Fitting an antibody to a restriction enzyme S subunit

The starting design is an antibody Fv that sits with both chains against its target, a sequence from the S subunit of a bacterial type I restriction enzyme.

Target: MEFKTLEEVFEIKNGYTPSKNNPEFWKNGTIPWFRMEDIRENGRILKDSIQHITPKALKGKKLFPKNSIIISTTATIGEHALLIVDSLANQQFTFLSKKANCDLALDMKFFFTNAFF

Starting design: VH: DVQLQESGPSLVKPSQTLSLTCSVTGDSISRDAWSWIRKFPGNRLEYMGYVLGAGLVKYNPSLKSRISITRDTSKNQYYLDLNSVTTEDTATYYCANLAGDYWGQGTLVTVSA VL: DIVLTQSPATLSVTPGNSVSLSCRASQSNNGLLHWYQQKSHESPRLLIKYATERVSGIPSRFSGSGSGTDFTLSINSVETEDFGMYFCQQITLQLRTFGGGTKLEIK

In silico complex, binder last:
Amino acid sequence: MEFKTLEEVFEIKNGYTPSKNNPEFWKNGTIPWFRMEDIRENGRILKDSIQHITPKALKGKKLFPKNSIIISTTATIGEHALLIVDSLANQQFTFLSKKANCDLALDMKFFFTNAFF
Amino acid sequence: DVQLQESGPSLVKPSQTLSLTCSVTGDSISRDAWSWIRKFPGNRLEYMGYVLGAGLVKYNPSLKSRISITRDTSKNQYYLDLNSVTTEDTATYYCANLAGDYWGQGTLVTVSA
Amino acid sequence: DIVLTQSPATLSVTPGNSVSLSCRASQSNNGLLHWYQQKSHESPRLLIKYATERVSGIPSRFSGSGSGTDFTLSINSVETEDFGMYFCQQITLQLRTFGGGTKLEIK
Repeated sequence: MEFKTLEEVFEIKNGYTPSKNNPEFWKNGTIPWFRMEDIRENGRILKDSIQHITPKALKGKKLFPKNSIIISTTATIGEHALLIVDSLANQQFTFLSKKANCDLALDMKFFFTNAFF
Repeated sequence: DVQLQESGPSLVKPSQTLSLTCSVTGDSISRDAWSWIRKFPGNRLEYMGYVLGAGLVKYNPSLKSRISITRDTSKNQYYLDLNSVTTEDTATYYCANLAGDYWGQGTLVTVSA
Repeated sequence: DIVLTQSPATLSVTPGNSVSLSCRASQSNNGLLHWYQQKSHESPRLLIKYATERVSGIPSRFSGSGSGTDFTLSINSVETEDFGMYFCQQITLQLRTFGGGTKLEIK
């Protein structure tokens, strides 16, 4: 039986951490920025984060769309979440998102509950 | 205490398929992600690919046309198939979890006529 | 593709001296880099996670540093059991490349 590759199913991108020494990226931020602590504190289906970033922190890049899945770089059990908000996460996470211009409907919530739990 | 053990042939002829099994004990393979890595003569390591507990895979692009990684959760095993081997595929093959903290002992596979 | 270049290829050292092993990435990897030791006839052993985090049970003479593209494994006061191969590995889900390795050998 041949398994599908990650890139056949998802758009894949790494998270990152904006410079914490630049207050323009963090002060008065409203954009959720997830890290492992958010999963530990609030579970694995997340709408908001403890820390937030500003649009300047994106440096012109787009947010990851709501209903993206984050997985730690080691794929450790319990270190993944469904993010139900447009957001970013730190570099220890990889985002799996629905592919743009895909004809097939992919129910990210269904996939998350049946594939990762 | 998770343990991994590679098994399979030690000698494969050119153009054939190299097939290896990793048997995992001490945890369910559905609860982690699992890798194949090989070490060539001359001590170079090559990451071959992995399978997630969800059954999705990621392959080294240099091997993509020849490699298949699969799993069988009922046997708690995952597998490597490498097609169309040549003598350049002679290496010690390791199974490991994705995080790299559990490794099998390795198995030498020689590709020779 | 991202290439990890390890230098030197071979490092000869007298036990008791300190050494540094270099791993340079062709593009920034945000500290997503592991270090492994592999002694003769053994499987690789994870030493350092995420460029700087020493694994539980690894002696304190091992330390990792660096960020961006330049990473260093330091061994303070090398012991005879430390001789062998050392590898860095990029560890994103998309790319898990190993460096070419550094052989640490007795002088």

Residues are numbered sequentially along each chain, not by an antibody convention. In heavy-chain CDR-H2, Val57 makes backbone hydrogen bonds with target Lys4 and Leu6, while Leu56 rests against target Lys4, Leu6, Phe10 and Phe111. In light-chain CDR-L3, Leu93 meets target Ile71, Thr73 and Thr94, and Arg96 hydrogen bonds to the backbone of target Thr73.

All structures are computed, and every effect comes from comparing predicted interfaces rather than from measurement. Each design is made from, and judged against, the best so far, called the incumbent.

What happens on mutating heavy-chain tyrosine 59 to leucine, light-chain leucine 93 to aspartate and light-chain arginine 96 to asparagine? The design is predicted to diminish binding sharply. Tyr59 originally touches target Thr5, and the other two converge on target Thr73. The new design cannot be placed reliably, so its contacts are unknown. Burying a charge at position 93 may be costly, but any of the mutations could be responsible.

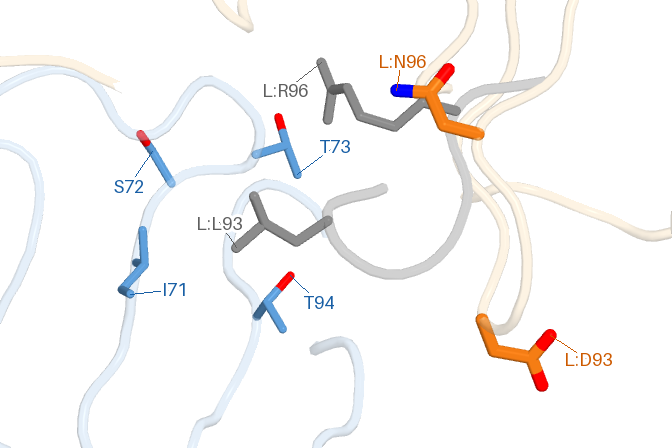
Light-chain leucine 93 to aspartate and arginine 96 to asparagine are laid onto the incumbent's pose, with old side chains gray, new ones orange and target Ile71, Thr73 and Thr94 blue. These views use one predicted model apiece and draw its polar contacts as dashes; the text counts only contacts that most of the models share.

How does the light chain take tyrosine 50 to glutamine, leucine 93 to serine and glutamine 94 to tryptophan? Predicted binding is again greatly diminished. In the incumbent, Tyr50 hydrogen bonds to target Thr73, Leu93 lies against that same residue, and Gln94 bonds to the backbone of target Ile12. Changing them together may disrupt this patch, though there is no dependable pose to show how.

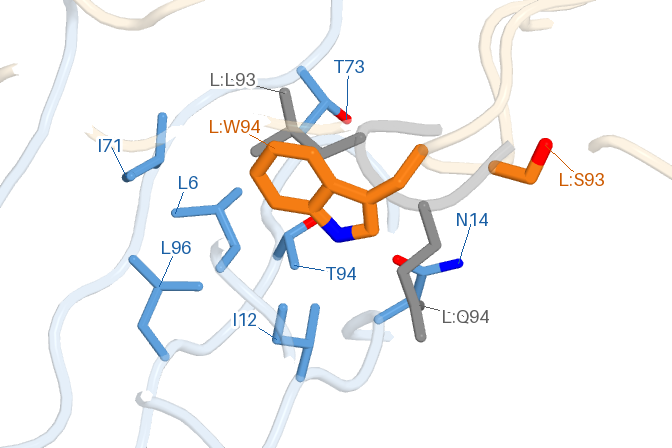
Light-chain glutamine 94 to tryptophan and leucine 93 to serine appear with target Ile12, Ile71 and Thr73.

What about heavy-chain leucine 56 to tyrosine, with light-chain leucine 32 to glycine and leucine 93 to valine? These mutations are predicted to diminish binding severely, and the pose is uncertain. Tyrosine brings a larger, partly polar side chain to the oily patch around target Leu6 and Phe10. Glycine removes the side chain that meets target Gln91, and valine has less reach toward target Thr94. Each is a plausible cost.

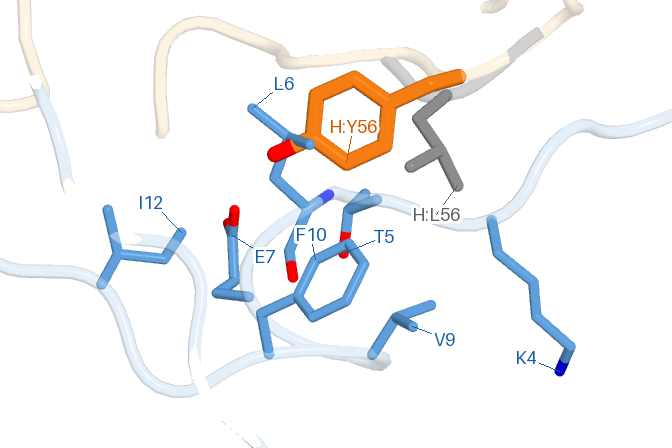
Heavy-chain leucine 56 to tyrosine is laid onto the incumbent's pose near target Lys4, Leu6 and Phe10.

What follows from heavy-chain leucine 56 to phenylalanine and leucine 98 to tryptophan, plus light-chain leucine 32 to glycine? Modelled binding diminishes steeply, so the starting design remains the incumbent. The rings might crowd target Phe10 and Thr74, which Leu56 and Leu98 respectively touch, but no trustworthy pose emerges. This design also shares light-chain Gly32 with the previous one, so bulk cannot be singled out.

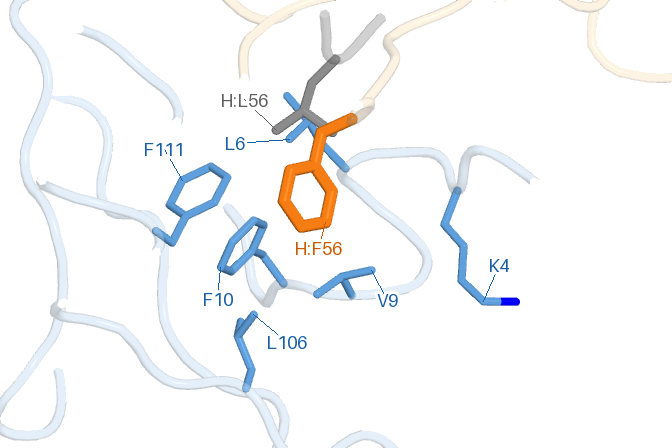
Heavy-chain leucine 56 to phenylalanine is shown with target Leu6, Phe10 and Phe111.

What does heavy-chain glycine 55 to phenylalanine do alone? It is predicted to boost binding, and this design becomes the incumbent. Glycine only grazes target Phe3 and Lys4. Phenylalanine lies against both, reaches target Met1 and Phe111, and makes a backbone hydrogen bond with Lys4. Heavy-chain Leu52 also gains target Ile71 and Phe117, while light-chain Leu93 lets go of Ile71. The ring probably helps by covering hydrophobic surface that glycine leaves bare.

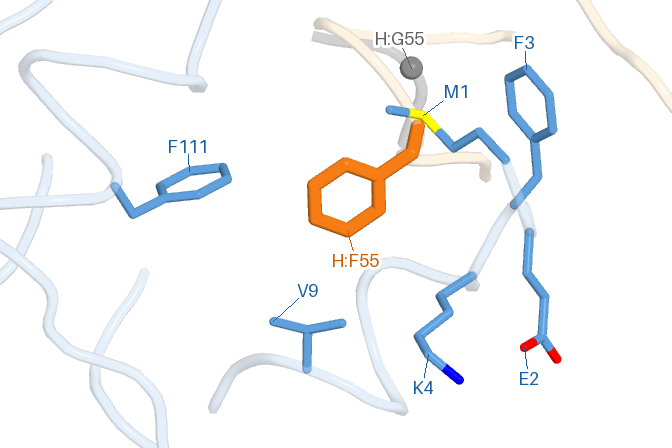
Heavy-chain glycine 55 to phenylalanine is shown among target Met1, Phe3, Lys4 and Phe111.

How do heavy-chain serine 30 to proline and leucine 52 to methionine fare alongside light-chain histidine 34 to lysine? They are predicted to diminish binding. Met52 trades target Ile71 and Phe117 for Phe110, Phe111 and Phe116, while the other mutated positions make little or no contact. The antibody shifts, taking heavy-chain Leu98 and Ala99 off target Thr74 and light-chain Leu32 off target Gln91. Those losses may outweigh the new packing.

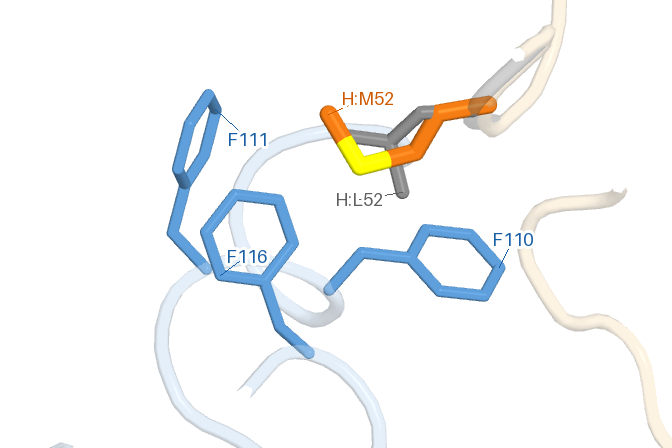
Heavy-chain leucine 52 to methionine appears with target Phe110, Phe111 and Phe116, the old binder laid onto the new pose.

What comes of light-chain glutamate 53 to aspartate, threonine 92 to serine and arginine 96 to threonine? Binding is predicted to diminish greatly, with no reliable pose. In the incumbent, Glu53 skims target Gln92 and Thr92 touches target Asn14. Both mutations there are conservative, so suspicion falls on losing the long arginine that reaches the backbone of target Thr73, although that loss is not isolated.

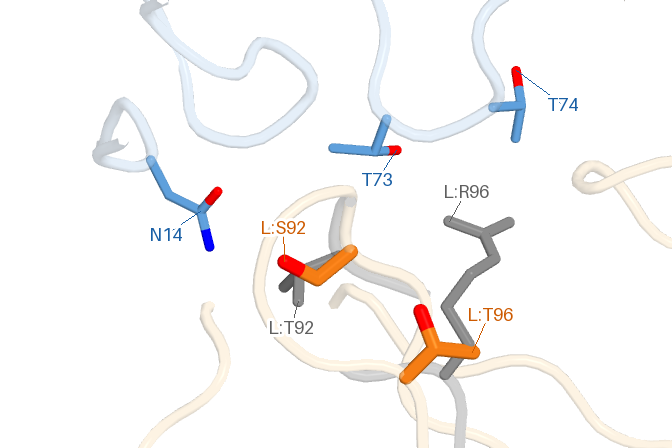
Light-chain threonine 92 to serine and arginine 96 to threonine are drawn with target Asn14, Thr73 and Thr74.

What if heavy-chain phenylalanine 55 to leucine joins light-chain threonine 92 to leucine and leucine 93 to serine? This combination strongly diminishes predicted binding. It removes the ring beside target Phe3 and Phe111, puts an oily group at the position facing target Asn14, and shrinks the side chain against target Thr73 and Thr94. The pose is too uncertain to reveal any replacement contacts.

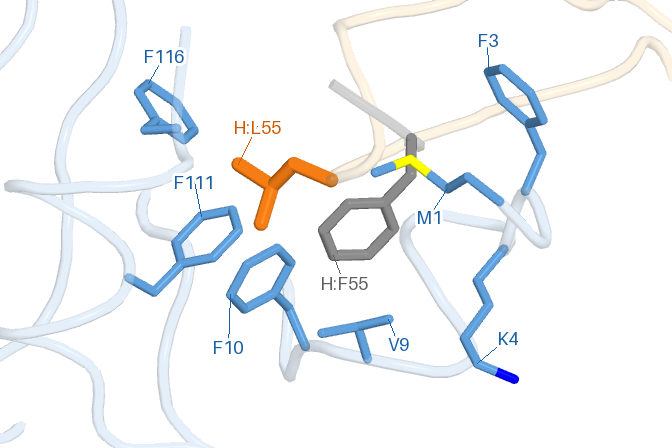
Heavy-chain phenylalanine 55 to leucine is laid onto the incumbent's pose beside target Met1, Phe3 and Phe111.

How does the heavy chain respond to serine 30 to threonine, alanine 54 to proline and lysine 58 to serine? The design is predicted to boost binding, and all three mutations carry forward. Pro54 settles against target Ala115, which alanine only brushes, and may stiffen the loop. Position 30 stays at the fringe of target Phe117. Ser58 gives up a salt bridge to target Glu7, so that charge pair appears dispensable here.

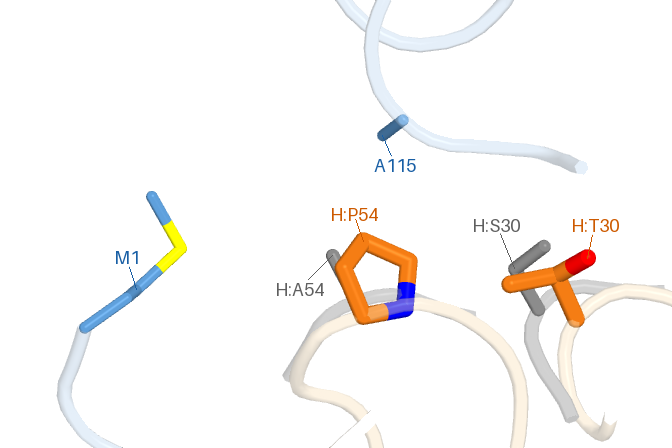
Heavy-chain alanine 54 to proline and serine 30 to threonine are shown with target Met1 and Ala115.

What is the effect of heavy-chain alanine 33 to serine? Predicted binding is essentially unchanged, and the incumbent stays. Serine turns a faint contact with target Ala75 into a hydrogen bond to its backbone, and heavy-chain Leu52 now reaches Ala75 too. The bond may merely repay the cost of stripping water from the hydroxyl.

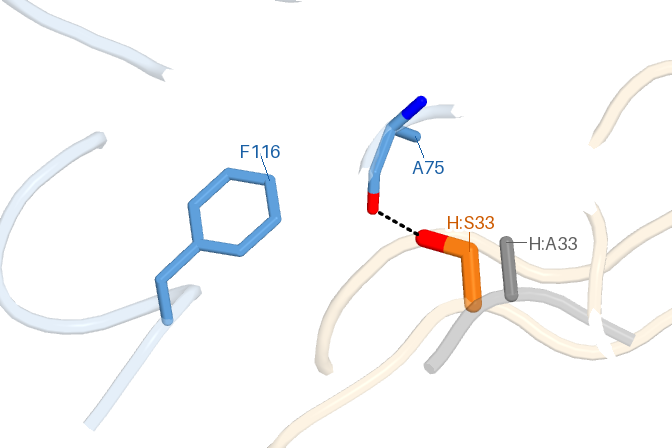
Heavy-chain alanine 33 to serine appears beside target Ala75 and Phe116.

And light-chain leucine 32 to lysine? That mutation is predicted to diminish binding. Leucine touches target Thr73 and Gln91, whereas lysine keeps Gln91 and exchanges Thr73 for Asn14. Heavy-chain Leu56 also loses target Phe111. These target residues offer no countercharge, which may make lysine a poorer fit than compact, neutral leucine.

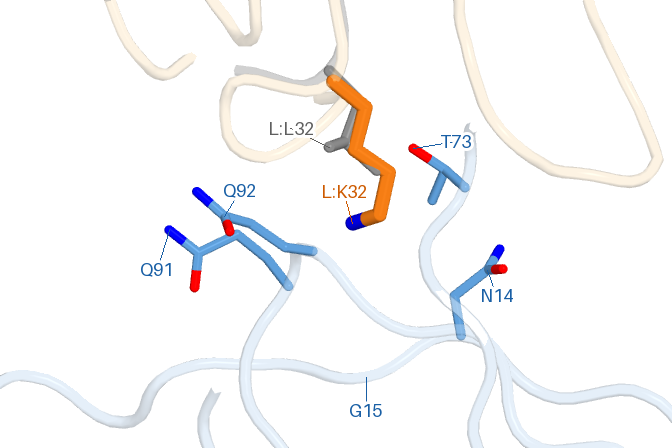
Light-chain leucine 32 to lysine is drawn with target Asn14, Thr73 and Gln91.

What happens when heavy-chain alanine 33 to serine accompanies light-chain asparagine 30 to aspartate and threonine 92 to lysine? Together they are predicted to boost binding, giving a new incumbent. Ser33 again bonds to the backbone of target Ala75, Asp30 keeps the contact with target Gln91, and Lys92 lies against target Asn14, which threonine scarcely reaches. Light-chain Ile91 and Leu93 lose their hold on target Thr73, so contacts do not fully explain the gain. Since Ser33 alone is neutral, the benefit probably involves one or both light-chain mutations.

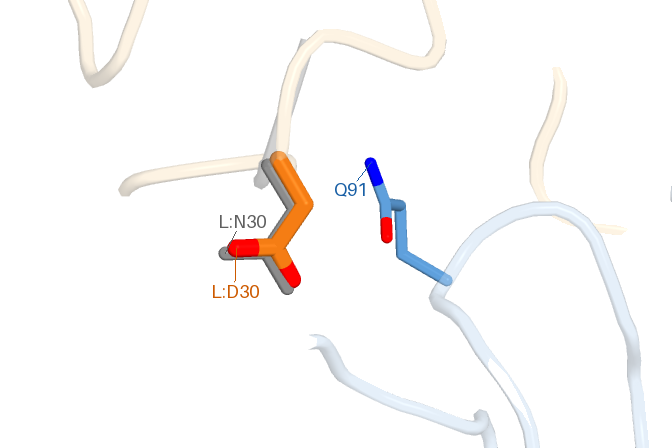
Light-chain asparagine 30 to aspartate is shown next to target Gln91.

Where do heavy-chain serine 33 to valine and leucine 52 to asparagine lead, combined with light-chain arginine 96 to tyrosine? Computed binding is heavily diminished. Val33 touches target Ala75 without the hydrogen bond, and Asn52 loses leucine's packing on target Ala75 and Phe116. Heavy-chain Leu98 also leaves target Thr74 and Ala75. Tyr96 preserves the bond to target Thr73, which points tentatively to the heavy-chain mutations.

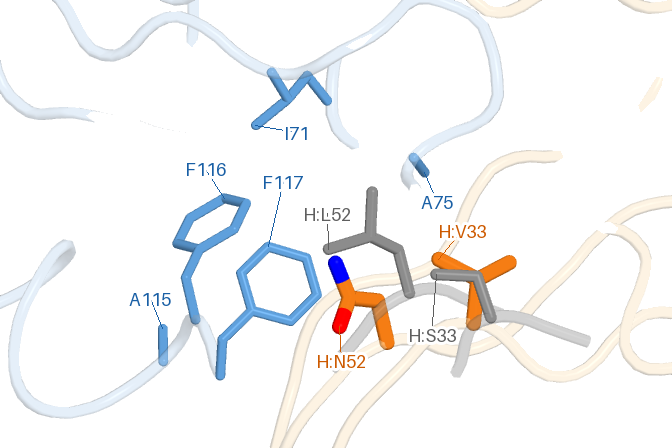
Heavy-chain leucine 52 to asparagine and serine 33 to valine appear with target Ala75, Phe116 and Phe117.

How does heavy-chain serine 33 to aspartate behave by itself? It is predicted to diminish binding drastically. Aspartate touches target Ala75 but loses the hydrogen bond, and heavy-chain Arg31, Leu52 and Val57 lose target Ile77, Ala75 and Phe3, respectively. Alanine also lacks that bond yet does about as well as serine, so the likelier problem is a larger, charged group in a tight, nonpolar spot.

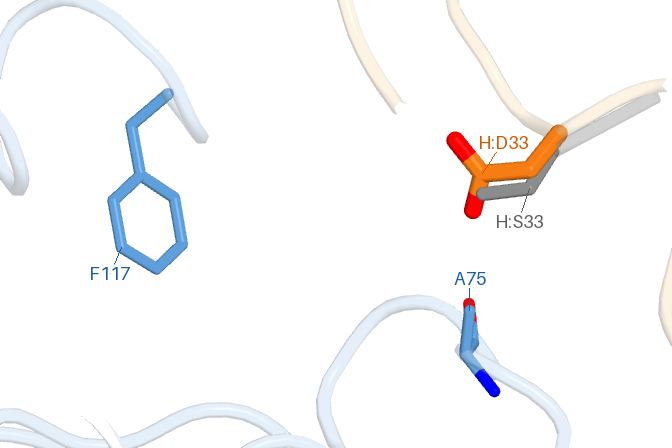
Heavy-chain serine 33 to aspartate is drawn with target Ala75 and Phe117.

What about heavy-chain proline 54 to glycine? Binding is expected to diminish. Proline's contact with target Ala115 becomes a glancing one, and heavy-chain Ser33 and Leu52 both release target Ala75. Proline plausibly supplies both packing surface and a loop shape that flexible glycine holds less well.

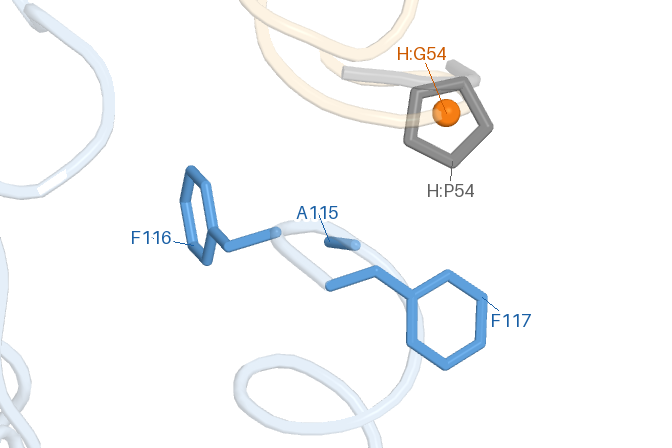
Heavy-chain proline 54 to glycine appears near target Ala115, Phe116 and Phe117.

What results from heavy-chain leucine 52 to valine and phenylalanine 55 to tyrosine, with light-chain leucine 93 to histidine? The design is predicted to diminish binding by a wide margin. Val52 keeps target Phe116 but loses Ala75. Tyr55 retains target Met1 and the backbone bond to Lys4, but no longer packs against Lys4, Phe111 or Ala115. His93 makes no lasting contact, where leucine meets target Leu6 and Thr94. Thinner hydrophobic packing is the likely cause, though its share at each site is unknown.

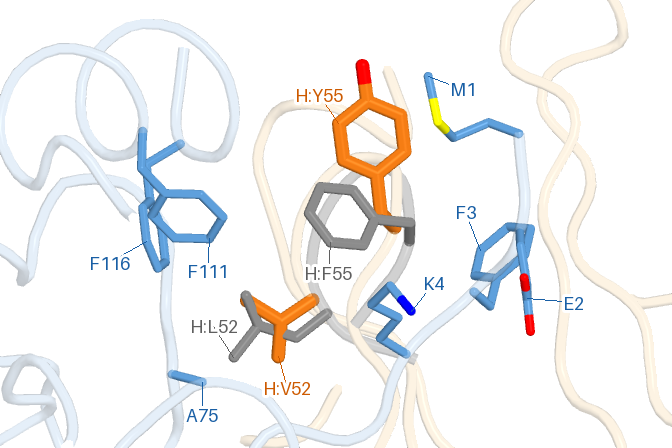
Heavy-chain phenylalanine 55 to tyrosine and leucine 52 to valine are shown with target Met1, Lys4, Ala75, Phe111 and Phe116.

The best design overall carries heavy-chain Thr30, Ser33, Pro54, Phe55 and Ser58 with light-chain Asp30 and Lys92. Its interface is confidently modelled, and it is predicted to boost binding greatly over the start.

Final design: VH: DVQLQESGPSLVKPSQTLSLTCSVTGDSITRDSWSWIRKFPGNRLEYMGYVLGPFLVSYNPSLKSRISITRDTSKNQYYLDLNSVTTEDTATYYCANLAGDYWGQGTLVTVSA VL: DIVLTQSPATLSVTPGNSVSLSCRASQSNDGLLHWYQQKSHESPRLLIKYATERVSGIPSRFSGSGSGTDFTLSINSVETEDFGMYFCQQIKLQLRTFGGGTKLEIK

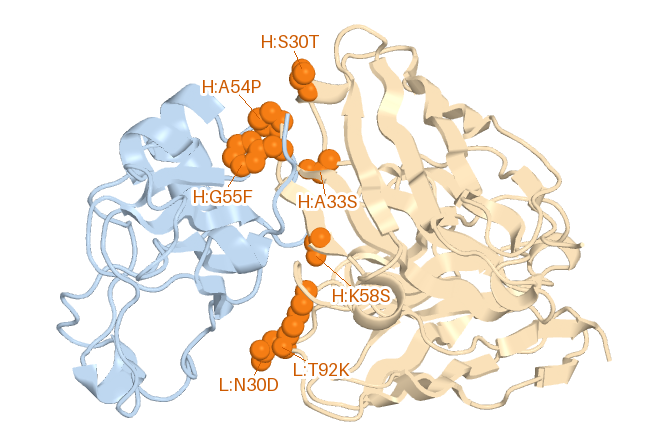
The final complex shows the target in pale blue and the binder in pale orange, with side chains that differ from the start as orange spheres.

Against this target, the predictions favor a hydrophobic heavy-chain CDR-H2 whose backbone pairs with target Lys4 and Leu6 through Phe55 and Val57. Single mutations give the clearest support to phenylalanine at heavy-chain 55, covering target Met1 and Phe111, and proline at heavy-chain 54, against target Ala115. They also favor a small, uncharged residue at heavy-chain 33 beside target Ala75, and leucine over lysine at light-chain 32.

With less certainty, since they change only in combinations, the predictions favor keeping leucine at heavy-chain 52, 56 and 98 and light-chain 93, retaining light-chain Arg96 for the backbone of target Thr73, and adopting light-chain Asp30 and Lys92 by target Gln91 and Asn14. They argue against aspartate at heavy-chain 33, glycine at heavy-chain 54 or 55, and combinations that strip away the interface's leucines.